Side-chain replacements in a minibinder against a Telluria group DNA-binding protein

The binder covers a surface formed by the N-terminal tail of the target, the helix that follows it, and a nearby strand and loop. The target is a DNA-binding protein from the Telluria group, possibly a single domain of it, and the binder is a helical minibinder of 94 residues. All structures and effects described here come from computation, and none has been measured by experiment.

Target sequence: MNANTDSNTITTLAKLVDCFDEEGFAKLAGVKLSTLDAWRKRGKGPEYVLLGCNYLYPIAGVQRHLSGLVRARSSSGPKRVLL

Starting binder: SSMYRDLARILRRPVRELADPGIRRAIRILIRAIRVRDPRRALRAERRALRALRRALRRSRGAPARDIEFLRKAIRFAESLISETRQEIRRRHQ

The binder meets this surface with its first and fourth helices. Each mutant is compared with the parent sequence, the best design up to that point, which stays in place unless a mutant improves on it. Residues belong to the binder unless labelled as the target's.

The first mutant is F77N. In helix 4, F77 lies against target T9, T12, L13 and L16. Scoring F77N suggests much poorer binding to the target. The mutant cannot be placed reliably, probably because a small polar amide cannot cover the nonpolar patch beneath the ring.

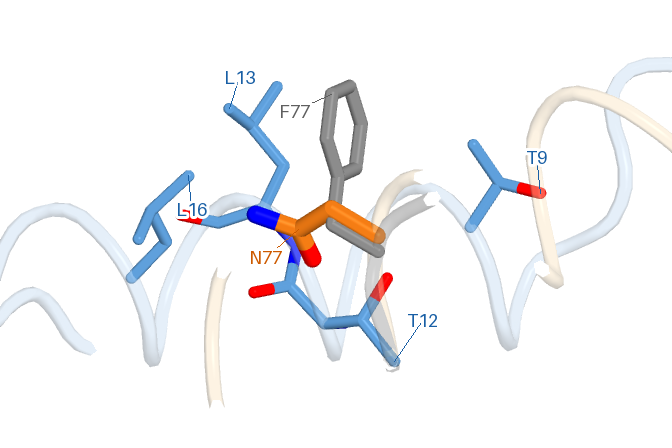
F77N is overlaid on the parent pose near target T9, T12, L13 and L16, with the old side chain gray, the new one orange and target residues blue. In every panel, a dashed line is a polar contact in that particular model; the discussion ignores those that don't recur across predictions.

F77E puts a carboxylate in place of the same ring. This replacement is expected to weaken the complex greatly. Again no dependable pose emerges, and burying a charge against the target's leucines is likely to be costly.

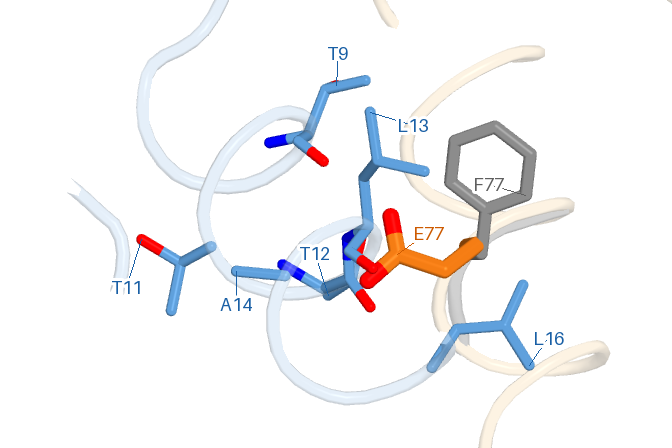
F77E is overlaid on the parent pose near target T9, T12, L13 and L16.

M3F+I10Y+F77L combines a leucine at position 77 with aromatic replacements for M3 and I10, helix 1 residues that rest on target L51. With these in place, the binder is predicted to fall far below the parent sequence. Its placement is uncertain. Leucine may cover too little, or the new rings may crowd the target's strand.

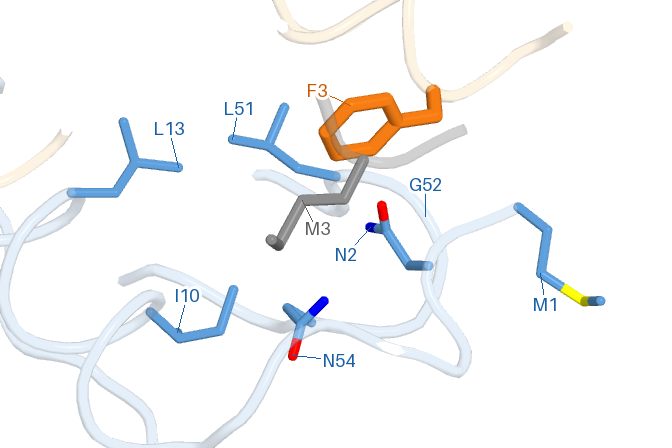
M3F is shown with target I10, L13, L51 and G52.

R76T+E84R+R91D alters helix 4, where E84 contacts target T5, while R76 and R91 only graze target T12 and N2, respectively. Predicted affinity for the target is reduced. The pose shifts: R84 hydrogen-bonds to the backbone of target A26 and V31 and lies against target K27 and G30. T76 and D91 make no lasting contact, and F77 and S80 lose their packing with target T9. The new contacts apparently do not repay that loss.

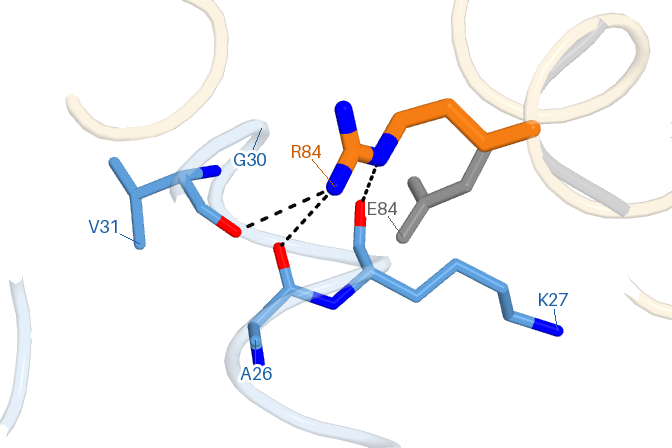
E84R is shown near target A26, K27, G30 and V31, with the old binder overlaid on the new pose.

In S1L+A74V+R91M, the original S1 has no regular contact, A74 just reaches target L16, and R91 brushes target N2. Set against the parent sequence, this mutant has far inferior computed binding. It has no reliable pose. A branched valine might crowd target L16, but the light original contacts explain little.

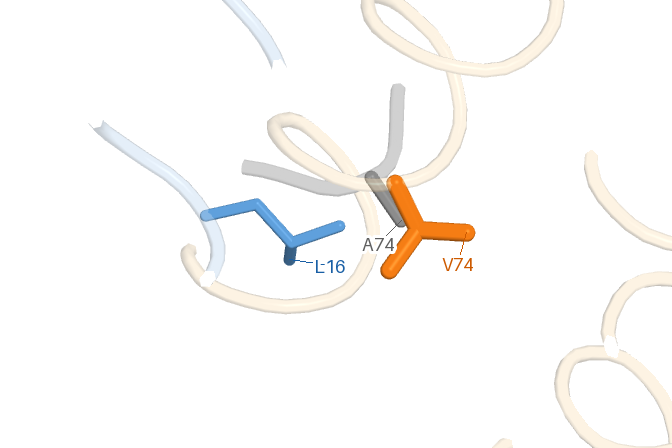
A74V is shown with target L16.

L7A+F70I+E84A shrinks side chains that touch target L13, L16 and T5, respectively. Carrying these replacements, the binder is severely impaired in predicted binding. No pose can be trusted, plausibly because nonpolar contact is stripped from both helices at once.

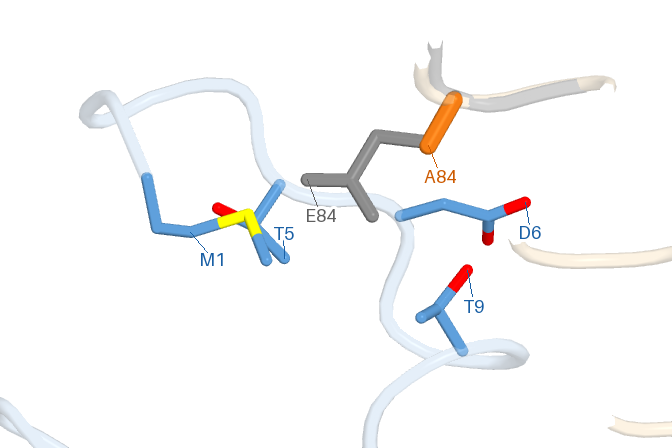
E84A is overlaid on the parent pose near target M1, T5, D6 and T9.

F70R alone replaces the helix 4 ring that sits against target L16. The calculation suggests much poorer binding. The model finds no settled arrangement, consistent with a charged side chain being a poor neighbour for this leucine.

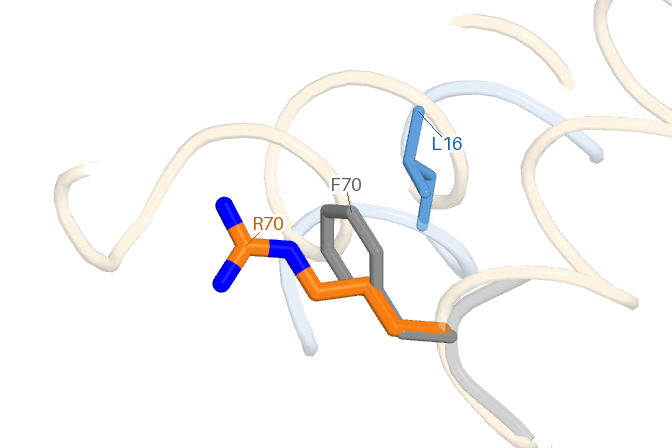
F70R is overlaid on the parent pose beside target L16.

S2P+I27M+E84D changes S2 in helix 1 and I27 in helix 2, neither in regular contact with the target, and shortens the acid that touches target T5. The combination is expected to strengthen the complex, and it becomes the parent sequence. D84 contacts target T5 and D6 and hydrogen-bonds to target T9, despite the like charge of target D6. P2 grazes target G52, while M27 makes no steady contact. M3 also gains target I10, and A74 settles against target L16. The new hydrogen bond may help, as may proline at the start of a helix, but their contributions are not separated.

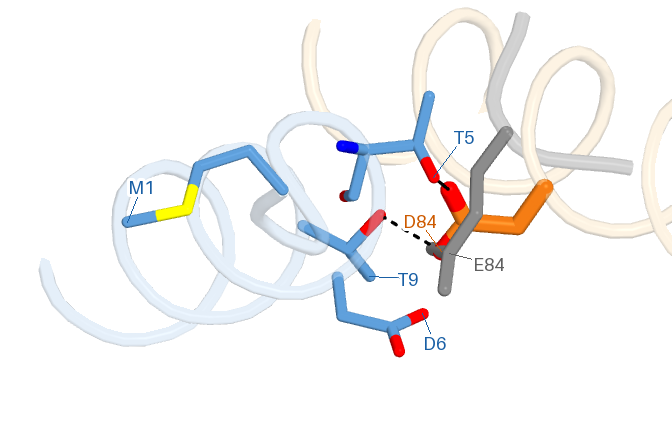
E84D is shown with target M1, T5, D6 and T9.

P2R+L11M+F70T replaces the proline near target G52, along with L11 and F70, which both contact target L16. With these in place, the binder is predicted to underperform the parent sequence by a wide margin. Its position is unresolved, possibly because the cover over target L16 is disturbed from both sides.

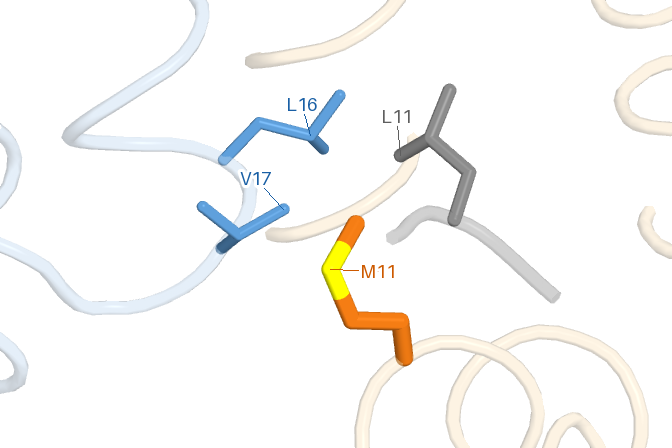
L11M is overlaid on the parent pose near target L16 and V17.

P14M replaces a helix 1 proline that has no consistent target contact. Computed affinity is improved, and this mutant becomes the parent sequence. M14 lies against target V17, and S80 gains a hydrogen bond to target T12. Meanwhile, binder D6 and I10 release target L51, and A74 eases off target L16. The long, flexible side chain probably helps by extending the nonpolar interface, though removing the proline may also relax the helix.

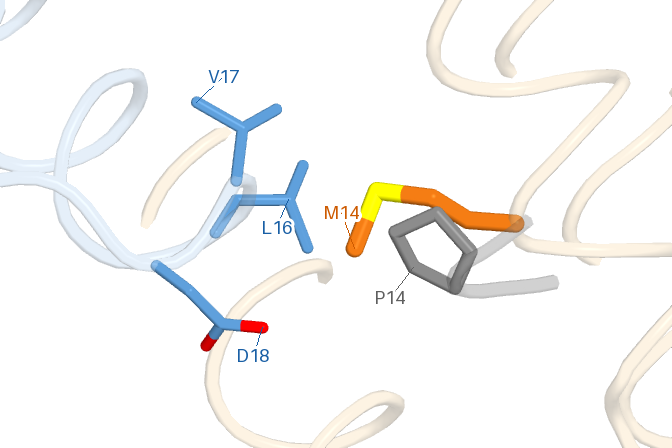
P14M is shown with target L16, V17 and D18.

R76D reverses the charge of a residue that only skims target T12. Its predicted binding is about equal to that of the parent sequence, and it is not retained. D76 makes the same marginal contact, and S80 gains a hydrogen bond to target N8. Charge appears to matter little at this edge.

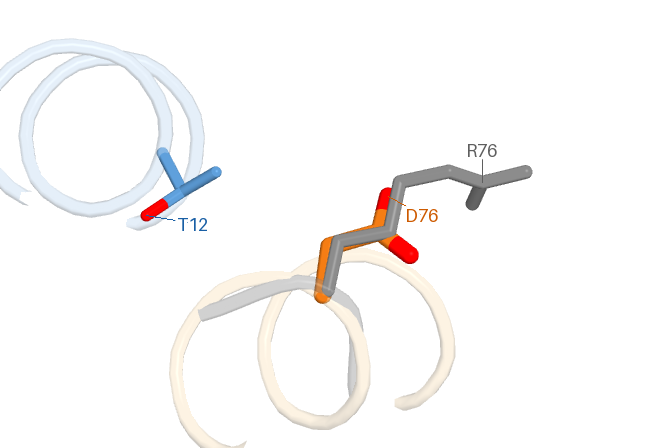
R76D is shown with target T12.

L11Q+K73Y+A74S alters residues around target L16: L11 and K73 lie against it, and A74 touches it lightly. K73 also forms a salt bridge with target D18. Carrying this set, the binder is greatly impaired in modelled binding. No credible pose results. Tyrosine cannot supply the salt bridge, and glutamine and serine add polarity beside the leucine, so either effect could contribute.

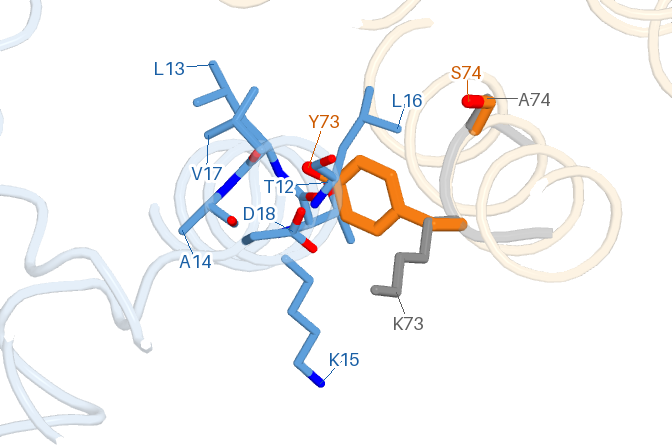
K73Y and A74S are overlaid on the parent pose near target K15, L16, V17 and D18.

M3F+I10F+D84M acts on both helices. In the parent, M3 contacts target T5, I10, L51 and G52, and binder I10 now contacts target V17. D84 hydrogen-bonds to target T9 and the backbone of target D6. Scoring suggests much poorer binding. F3 loses target T5, F10 keeps target V17, and Y4 gains a hydrogen bond to target T5. M84 touches target T5, D6 and T9 but loses the hydrogen bonds, which may outweigh relief from the neighbouring negative charge. The added rings could also share the blame.

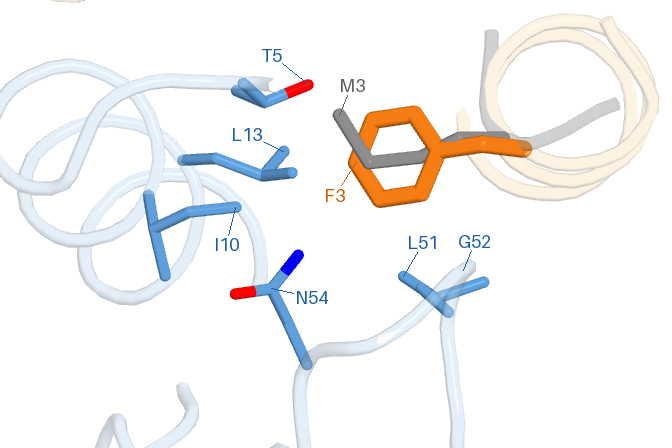
M3F is shown with target T5, I10, L13, L51 and G52.

Y4D+F77L+D84E replaces the tyrosine lying on target M1, the ring over the target's helix, and the aspartate bonded to target D6 and T9. The complex is expected to weaken sharply. D4 hardly reaches target M1, L77 retains only target L13, and S80 loses its bond to target T12. Because E84 keeps the aspartate's hydrogen bonds, the lost aromatic coverage is the likelier cause.

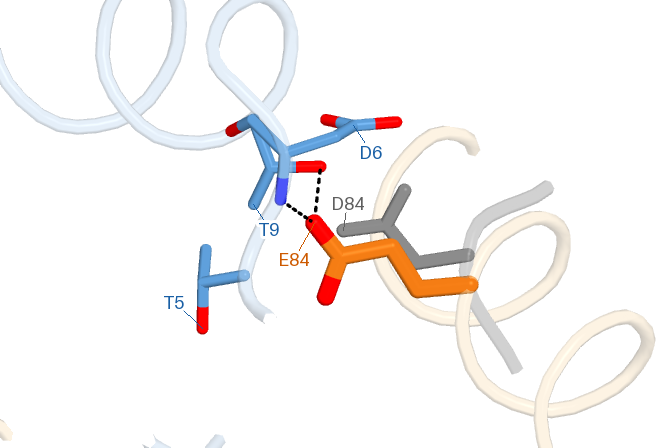
D84E is shown with target T5, D6 and T9.

M3F+E46L+D84E revisits the methionine by the target's strand and the aspartate by its tail, and changes E46, a helix 3 residue that brushes target M1. With these in place, the binder is predicted to underperform the parent sequence. F3 gains target L13 but loses target T5 and G52, and L46 remains marginal. E84 keeps the bond to target T9 but not that to the backbone of target D6, while L81 gains contact with target T9. The original side chains at 3 and 84 may simply fit better, though neither is isolated here.

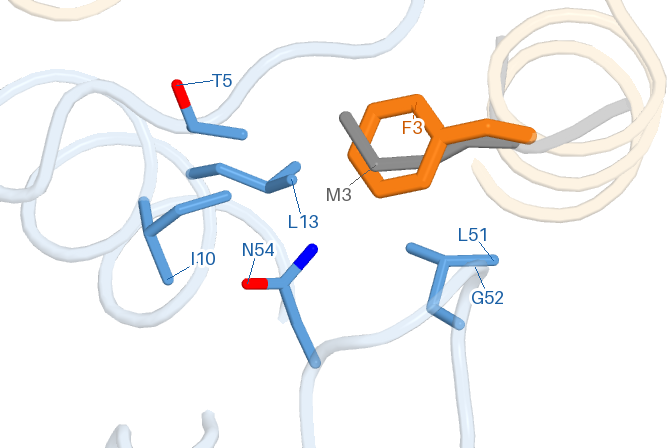
M3F is shown with target I10, L13, L51, G52 and N54.

F70A removes the ring that contacts target L16. Predicted affinity is reduced. A70 scarcely reaches the leucine, and helix 1 rearranges its contacts: M14 moves from target V17 to target L16, L7 gains target M1 and L51, M3 loses target I10, and Y4 loses target M1. M14 may partly fill the gap, but apparently cannot make up for the ring.

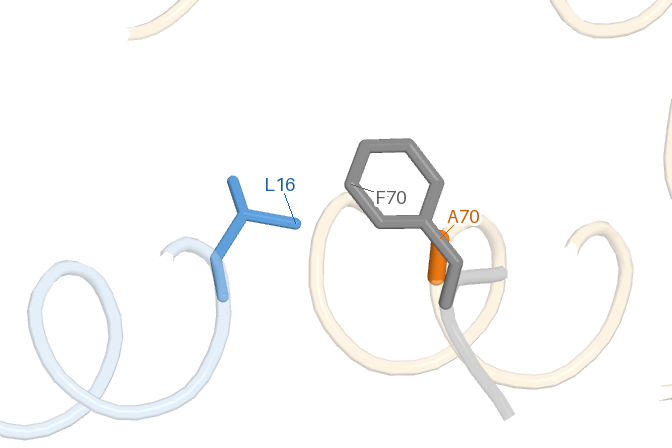
F70A is shown with target L16.

R24K exchanges basic side chains at a helix 2 position with no sustained target contact. Its computed binding is essentially indistinguishable from the parent's, and it is not kept. K24 also makes no steady contact, which probably explains the tolerance, although Y4 loses touch with target M1.

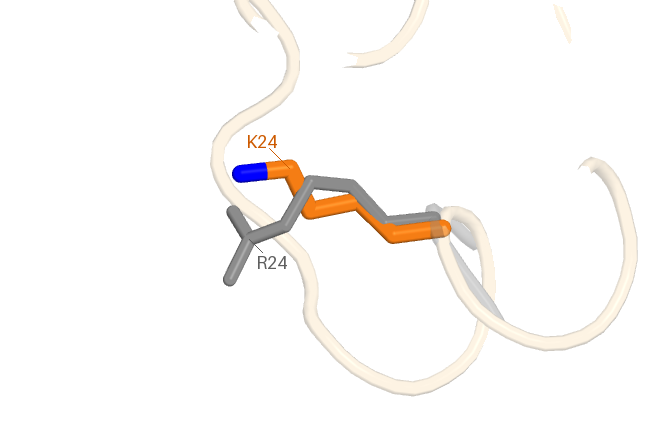
R24K is shown, with no target residue close enough to be drawn.

R76K keeps the positive charge at the position that skims target T12. Carrying it, the binder is about unchanged in predicted binding, so the parent sequence stands. K76 is just as peripheral, in line with the result for aspartate.

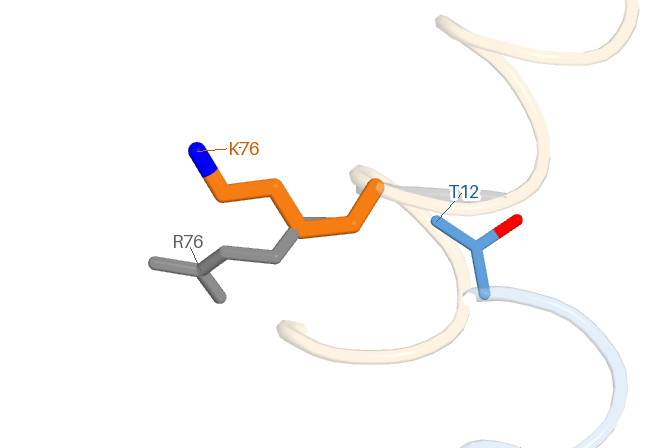
R76K is shown with target T12.

L81Y enlarges a helix 4 leucine that rests on target M1. The calculation suggests poorer binding. Y81 keeps that contact and hydrogen-bonds to the backbone of target M1, and S80 bonds to the backbone of target T9. However, S80 loses its bond to target T12, and M3 loses target I10. The bulkier ring may gain its bond at the expense of the surrounding fit.

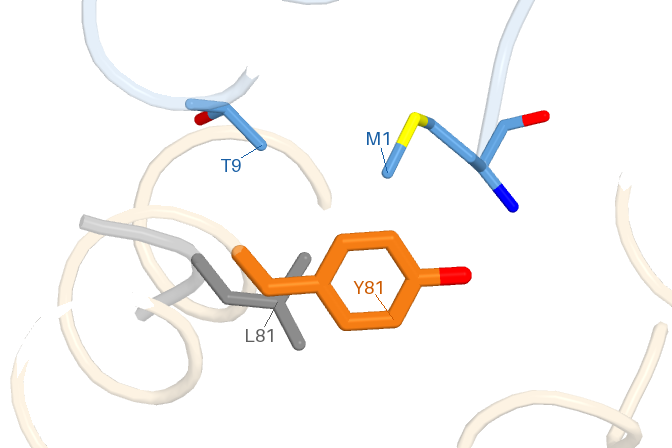
L81Y is shown with target M1 and T9.

The best design overall carries S2P+P14M+I27M+E84D. It is predicted to bind far better than the starting binder, and its interface is modelled with confidence.

Final binder: SPMYRDLARILRRMVRELADPGIRRAMRILIRAIRVRDPRRALRAERRALRALRRALRRSRGAPARDIEFLRKAIRFAESLISDTRQEIRRRHQ

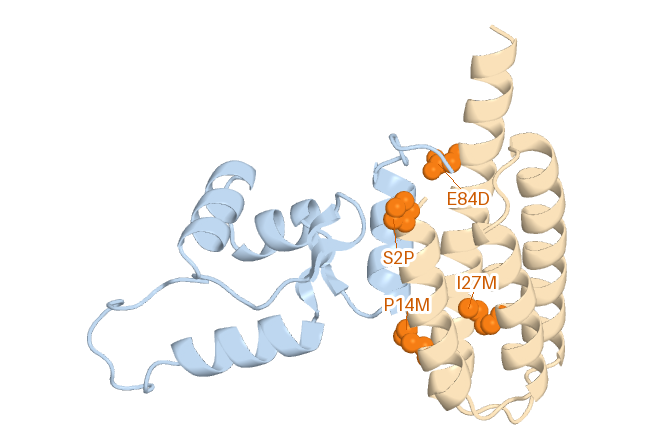
The final complex is shown with the target pale blue, the binder pale orange and the side chains that differ from the start as orange spheres.

The predictions favor a binder that covers the nonpolar face of the target's helix. The clearest preferences are phenylalanine at 77, over target T9, T12, L13 and L16, and phenylalanine at 70, against target L16. Methionine at 14 extends this cover to target V17. The favored design also keeps L7, I10 and L11 along that face, M3 by target L51 and G52, and Y4 and L81 on target M1. Around these, K73 pairs with target D18, S80 and D84 hydrogen-bond around target T9, and E88 bonds to target N2. Most of these supporting positions are changed only in combination or not at all, so their requirements are less certain.

The predictions argue against polar or charged residues at 77, arginine or alanine at 70, and tyrosine at 81. More tentatively, they disfavor aromatic residues at 3 and 10, leucine at 77, and loss of the polar contacts at 73 and 84. Position 76 tolerates either charge and position 24 accepts lysine, with no expected gain in binding at either.